Interviewer: A methionine at the very start of the target chain sits in this binding site. The target is a MerR family transcriptional regulator from Micromonospora, possibly just one domain, and the binder is a nanobody, numbered sequentially.

Target: MNRDAYVPRRVAAAAVGVTTTTFNHWQERGWVTPDGQRRTLTTRPNKRRRGHLEYLLGDVLDAARDTKLNPRNPGRQTRILITV

Starting nanobody: DVQLVESGGGLVQPGGSLRLSCAASGRTFDAGIMGWFRQAPGKAREFVVAIILGYPLHDAVSLEGRFTISRDNAKNTVYLQINSLRPEDTAVYYCASNRRNNLLRLINPRLVDYWGQGTLVTVSS

Computed backbone of the complex, before any changes:
Amino acid sequence: MNRDAYVPRRVAAAAVGVTTTTFNHWQERGWVTPDGQRRTLTTRPNKRRRGHLEYLLGDVLDAARDTKLNPRNPGRQTRILITV
Amino acid sequence: DVQLVESGGGLVQPGGSLRLSCAASGRTFDAGIMGWFRQAPGKAREFVVAIILGYPLHDAVSLEGRFTISRDNAKNTVYLQINSLRPEDTAVYYCASNRRNNLLRLINPRLVDYWGQGTLVTVSS
Repeated sequence: MNRDAYVPRRVAAAAVGVTTTTFNHWQERGWVTPDGQRRTLTTRPNKRRRGHLEYLLGDVLDAARDTKLNPRNPGRQTRILITV
Repeated sequence: DVQLVESGGGLVQPGGSLRLSCAASGRTFDAGIMGWFRQAPGKAREFVVAIILGYPLHDAVSLEGRFTISRDNAKNTVYLQINSLRPEDTAVYYCASNRRNNLLRLINPRLVDYWGQGTLVTVSS
């Protein structure tokens, strides 16, 4: 992945298939890596939308990977619906 | 009921360039993600690059920036520009798309919802 790209929130959430609510939790509180470290998203100002941020795609991908591997993180599913 | 049609493949010399096209049709107006895979003879199909909501997303350190994806929303068409072609780029190139915007699904060929038929790129001396 072009891990150095900065993308808006909607693109970041869509890239990893999470809700904006889950993404906002990563933004506000970070997430925990499988080895127990807390990480946060790297951001920069959005040049086109004053007051909005862009997010480093590499960190977004890492958050998605880490939260699937570590259920202590925000945004893991708290229940699984199985449809028959 | 999405159809993806690739074109633009052919025979080129090393160092040359090609532009591949993937025209999408059908009920896919909400699908913001499209991408390219390639499969060299005797090898597994591998992810090359995707575009989501106008943002190019690639796994392309090994491709050295030679591959560029773009999208023309008015034509519902995605392009792959391939520069500085090498013999190892010889492959069938496939367009791919998913019903939902999720790059992590698209990069896994087993989870791709829609494939094109492929277009052959041959790089020979």

How does the nanobody meet that methionine?

Designer: Its F47, L103 and I107 gather around target M1. CDR2 hydrogen-bonds to target N2 and, with CDR3, covers a largely nonpolar stretch from target V7 to G17. Every structure here, and every gain, loss or tie, is computed rather than measured.

Interviewer: Each mutant is compared with the working design, the best so far. What does N102S/L104I do in CDR3?

Designer: It ranks worse. N102 originally rests against target G17, and L104 against target V16. The mutant cannot be placed reliably, so neither change can be singled out.

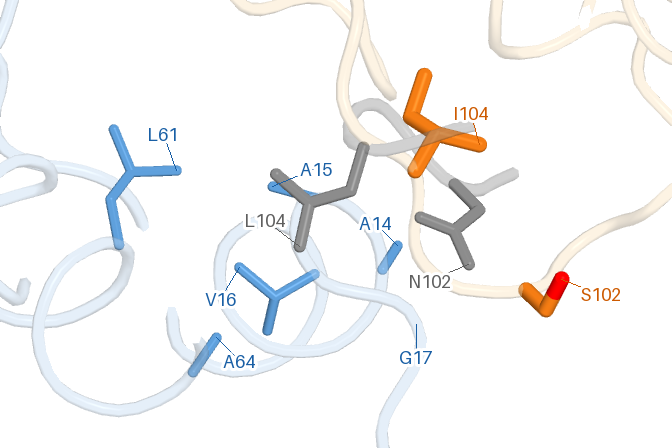
N102S/L104I overlaid on the earlier pose near target V16 and G17, with old side chains gray, new ones orange and target residues blue. Only one of the repeated predictions is pictured each time, with dashes for its possible hydrogen bonds; a bond that most other predictions lack is treated as absent in the text.

Interviewer: And P56A, in CDR2?

Designer: That is predicted to be neutral. Proline and alanine both hydrogen-bond to target N2 through their backbone, so the ring seems dispensable.

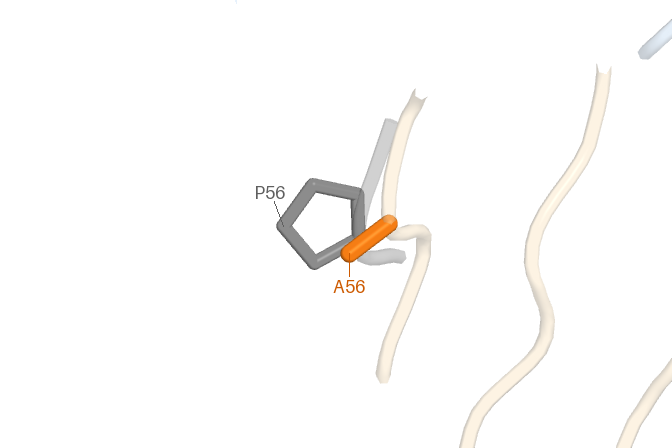
P56A, with no target residue near enough to draw.

Interviewer: What about L53I/L104E?

Designer: The modelled interaction gets weaker. The leucines lie against target R10, V11 and V16, and without them the pose is uncertain. A charge beside valine could be costly, but so could isoleucine's different branching.

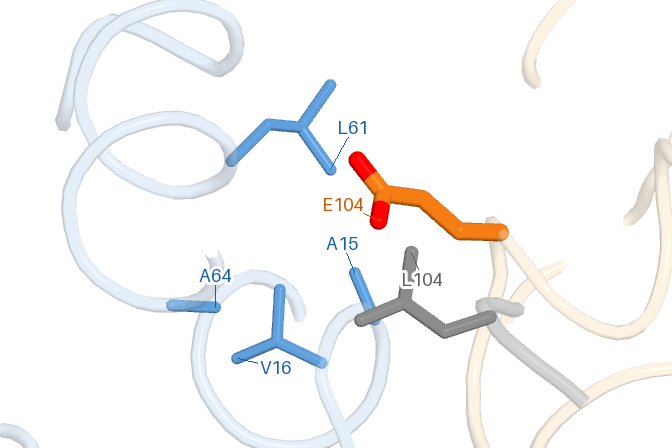
L104E beside target A15, V16 and L61.

Interviewer: And N102F alone?

Designer: It is predicted to diminish binding. Asparagine sits against target G17, whereas phenylalanine yields no dependable pose. The ring may be too bulky there.

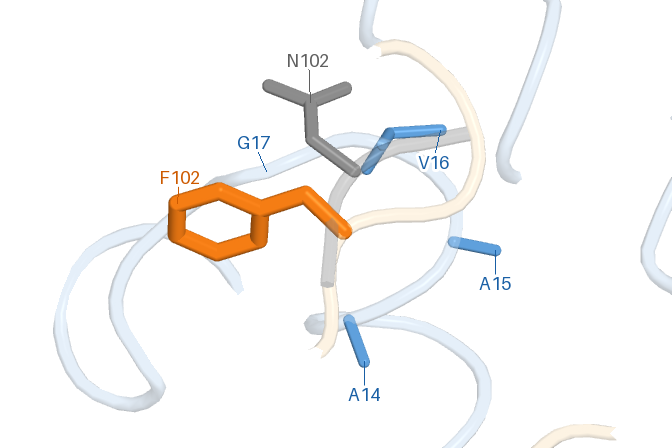
N102F beside target A14 through G17.

Interviewer: What happens with D59G in CDR2?

Designer: It is predicted to boost binding and becomes the working design. Aspartate only grazes target M1, while glycine forms backbone hydrogen bonds with target M1 and N2, perhaps because it lets the chains approach closely. Binder V61 and E64 also reach target N2, and L104 reaches target L61. H58 loses part of its hold on target N2, and N102 its packing against target G17.

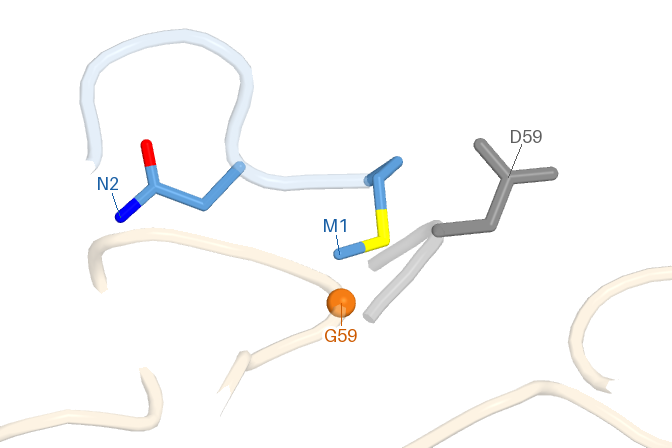
D59G beside target M1 and N2.

Interviewer: How does N101F fare in CDR3?

Designer: It ranks about the same. Phenylalanine keeps the contact with target A14 and adds a backbone hydrogen bond to target G17, but binder I52 loses target A14. These effects may cancel.

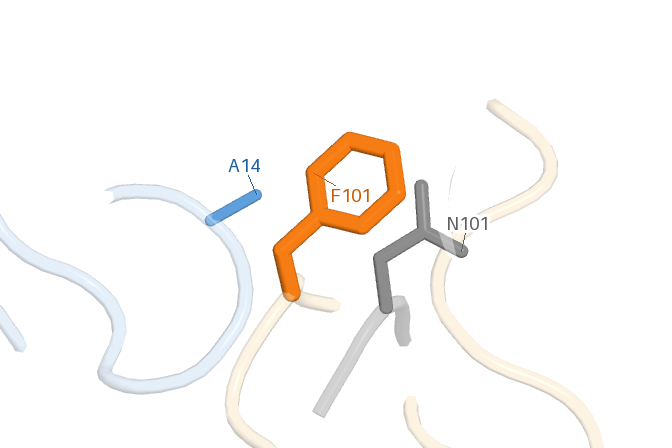
N101F beside target A14.

Interviewer: And Y55H in CDR2?

Designer: The predicted effect is neutral. Tyrosine covers target V7, P8 and V11 and hydrogen-bonds to target E54 and the Y6 backbone. Histidine retains only target P8 and V11, suggesting that a ring against those residues is enough.

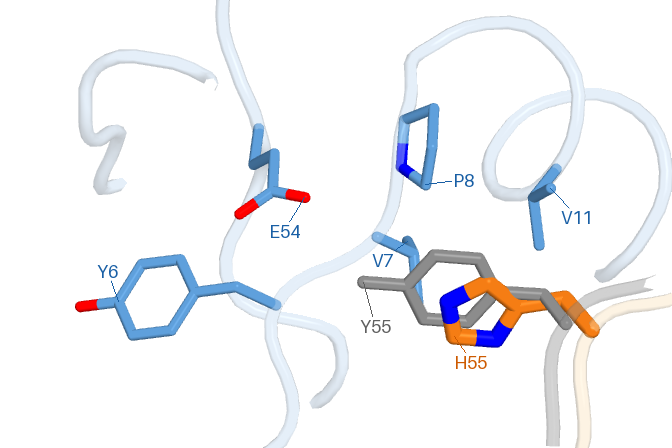
Y55H among target Y6, V7, P8, V11 and E54.

Interviewer: What does I52M do in the same loop?

Designer: The modelled interaction gets stronger, so M52 joins G59 in the working design. Isoleucine touches target A14 and A15, and the longer, flexible methionine also reaches target V11, plausibly covering the helix better. Binder L63 takes over from V61 against target N2. G59's backbone hydrogen bonds disappear, so the design evidently does not depend on them.

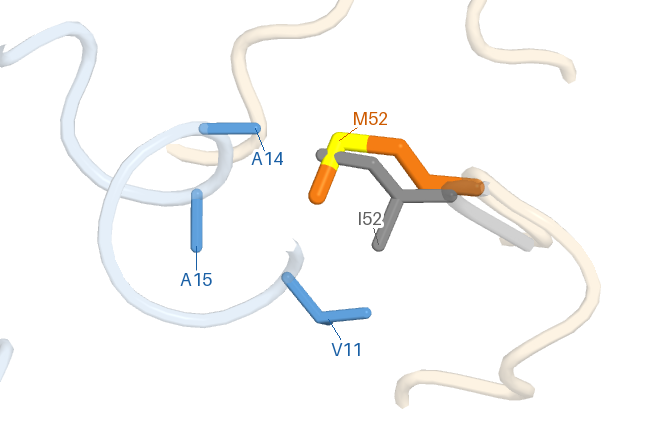
I52M against target V11, A14 and A15.

Interviewer: What about Y55F/N102G?

Designer: Together they are predicted to be strongly deleterious. Phenylalanine keeps target P8 and V11 and adds target V7. Glycine replaces light contacts along target A14 through G17 with a backbone hydrogen bond to A14. Those contacts do not explain the drop, and either change could be responsible.

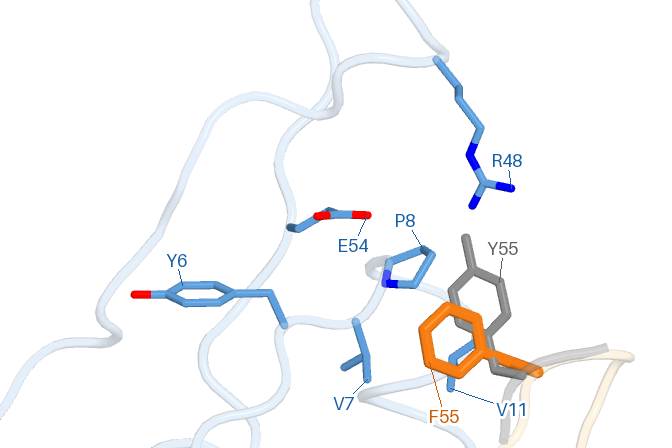
Y55F near target V7, P8, V11 and E54.

Interviewer: And L57P/G59Q, both in CDR2?

Designer: This mutant ranks far worse. Binder L57 brushes target M1, V7 and the target's own L57, while G59 skims target M1. After the changes, the pose is unreliable. Proline could distort the loop, or glutamine could crowd it.

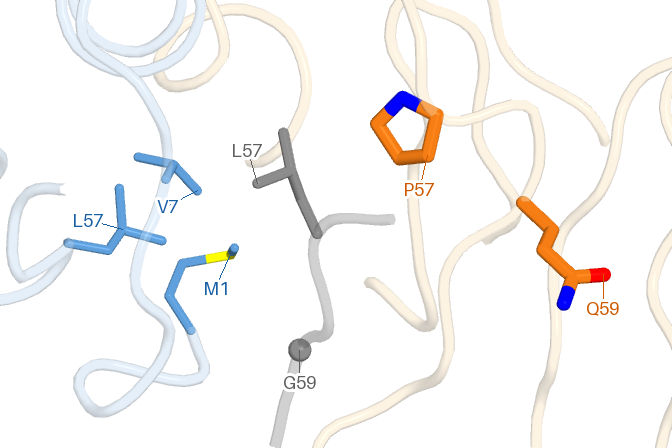
L57P/G59Q overlaid on the earlier pose near target M1, V7 and L57.

Interviewer: What comes of P109L in CDR3?

Designer: Predicted binding is essentially unchanged. Neither residue makes lasting contact with the target, and the working design keeps proline.

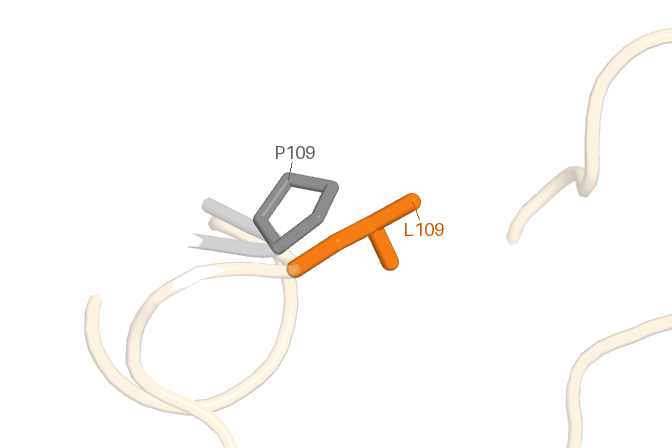
P109L, with no target residue in drawing range.

Interviewer: How about L57W?

Designer: It is predicted to diminish binding sharply. Where leucine makes glancing contacts, tryptophan presses against target V7, V11 and L57. Binder G59, V61 and E64 regain contacts at the target's N-terminus, but F47 loses target M1, M52 loses target V11, and H58 loses its backbone hydrogen bond to target N2. The large ring seems to displace useful neighbors.

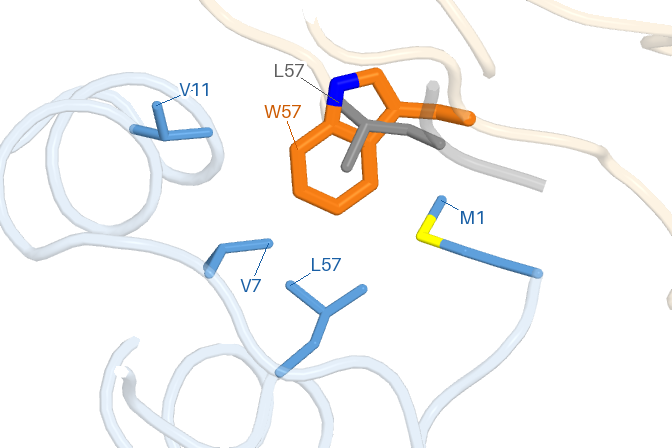
L57W among target M1, V7, V11 and L57.

Interviewer: And L57Y?

Designer: The modelled interaction gets much weaker. Tyrosine leans on target L57 in place of leucine's light contacts with target M1, V7 and L57. With tryptophan also faring badly, the space may be unsuited to aromatic rings.

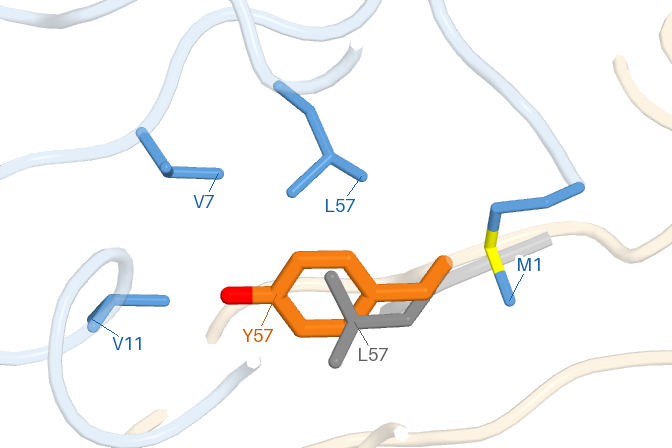
L57Y among target M1, V7, V11 and L57.

Interviewer: What does M52G/L103P do?

Designer: It ranks far worse, with no trustworthy pose. Glycine removes the side chain covering target V11, A14 and A15. L103 touches target M1 and A15 and shares a backbone hydrogen bond with the latter, whereas proline restricts the backbone and lacks an amide hydrogen. Either change could account for the loss.

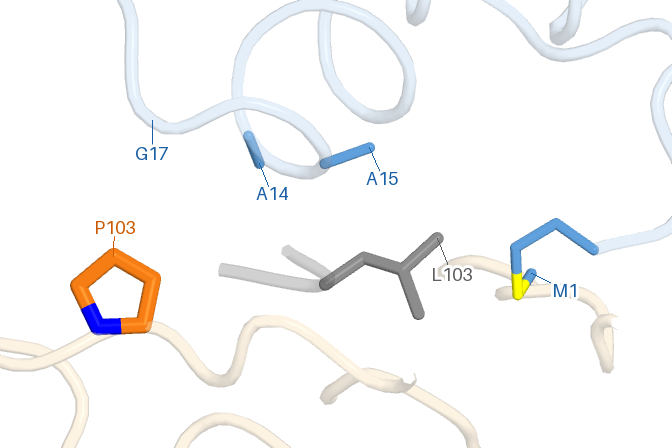
L103P overlaid on the earlier pose near target M1, A14, A15 and G17.

Interviewer: And G59V?

Designer: Valine is predicted to be highly deleterious. Glycine just meets target M1, and the mutant has no well-defined placement. Since glycine also outranks aspartate, this position probably needs its small size or backbone freedom.

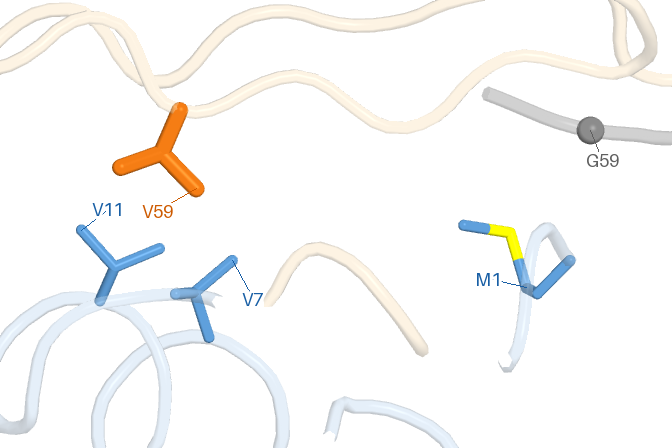
G59V overlaid on the earlier pose near target M1, V7 and V11.

Interviewer: What about L106F/P109L in CDR3?

Designer: The pair is predicted to be beneficial, and both enter the working design. Neither position holds the target steadily before or after, so contacts offer no explanation. P109L alone is neutral, which points to F106 or the combination, perhaps through the loop's shape.

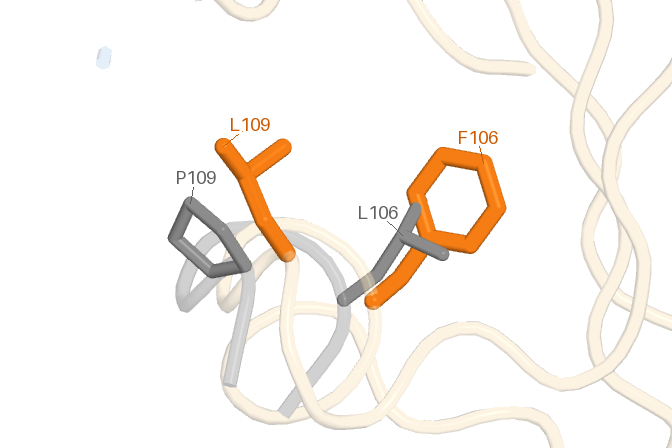
L106F/P109L, with no target residue near enough to show.

Interviewer: And D30S/R110A?

Designer: The ranking hardly moves, and the working design stays. These changes remove charges from CDR1 and CDR3, but neither the old nor the new residues consistently touch the target.

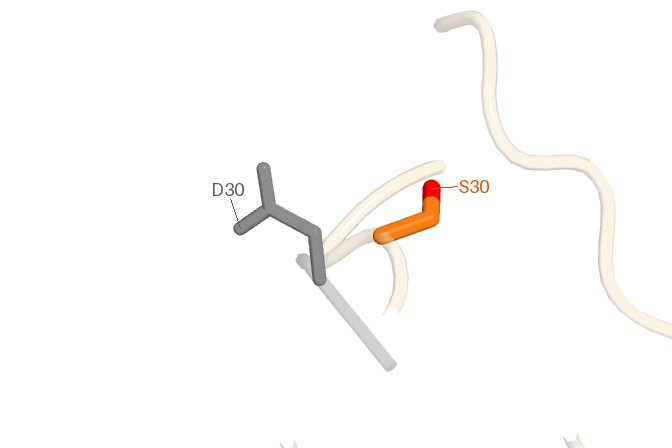
D30S, with no target residue close enough to appear.

Interviewer: How does L53E/N102S fare?

Designer: Predicted binding is greatly diminished. Glutamate swaps leucine's packing against target R10 for a salt bridge and still touches target V11. Serine grazes only target A14 and A15, giving up V16 and G17. Binder M52 also loses target A14, and I107 loses target M1. The salt bridge apparently cannot compensate, though the blame cannot be assigned to one change.

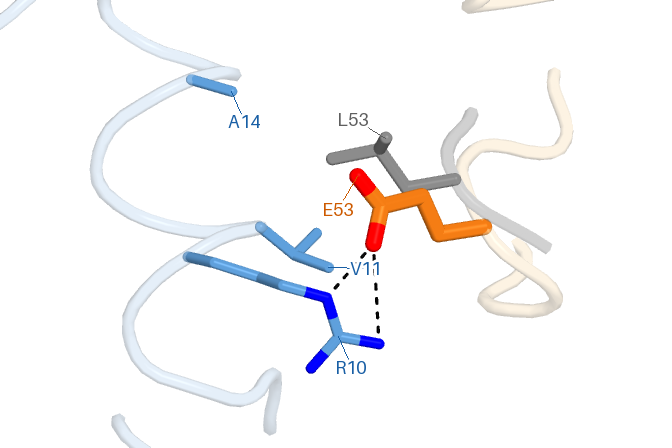
L53E beside target R10, V11 and A14.

Interviewer: And L57S?

Designer: It ranks far worse. Leucine's light contacts with target M1, V7 and L57 give way to an uncertain pose. Serine may leave a nonpolar gap where the rings are too large, suggesting leucine's size fits.

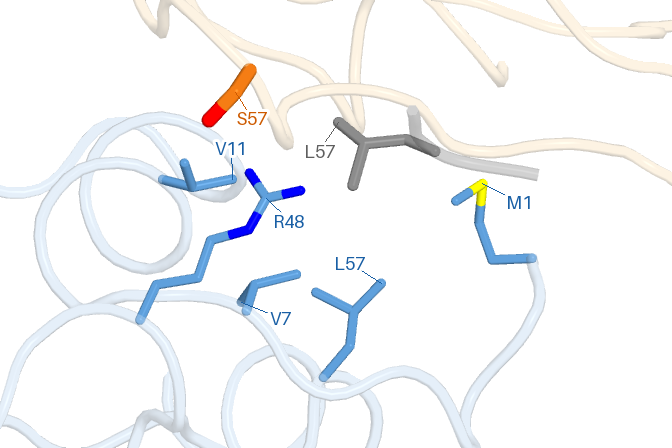
L57S overlaid on the earlier pose near target M1, V7, V11 and L57.

Interviewer: Which design is best overall?

Designer: The one carrying I52M/D59G/L106F/P109L. It ranks far better than the start, and its interface is predicted with confidence.

Final nanobody: DVQLVESGGGLVQPGGSLRLSCAASGRTFDAGIMGWFRQAPGKAREFVVAIMLGYPLHGAVSLEGRFTISRDNAKNTVYLQINSLRPEDTAVYYCASNRRNNLLRFINLRLVDYWGQGTLVTVSS

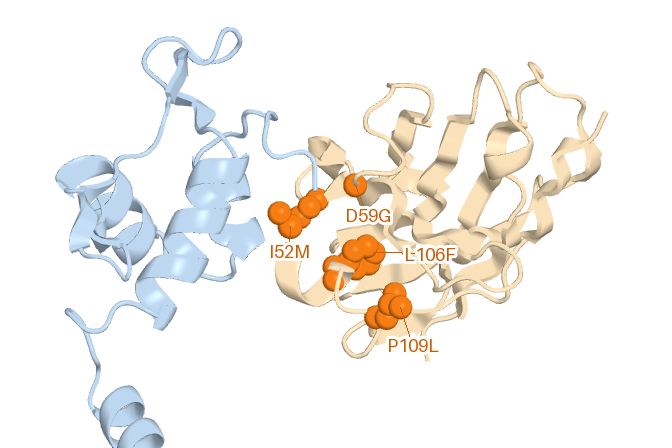
The final complex, with the target pale blue, the binder pale orange and side chains differing from the start as orange spheres.

Interviewer: What does this target want from a binder?

Designer: The predictions favor nonpolar coverage secured by backbone hydrogen bonds. Binder F47, L103 and I107 surround target M1, while H58 bonds to the backbone of target N2 and L63 rests against that residue. On the helix, flexible M52 spans target V11, A14 and A15, and L53 covers target R10 and V11. L103 and L104 bond to the backbone of target A15, with L104's side chain against target V16 and L61. Binder position 55 suits a ring over target P8 and V11, and its hydrogen bond to target E54 appears optional.

Lightly touching positions matter too. The predictions favor leucine at binder 57, glycine at 59 and asparagine at 102, along with F106/L109 away from the target. They disfavor aromatic rings or serine at 57, valine or aspartate at 59, and phenylalanine at 102. Glutamate at 53 or 104 and proline at 57 or 103 also look risky, though each appears only alongside another change.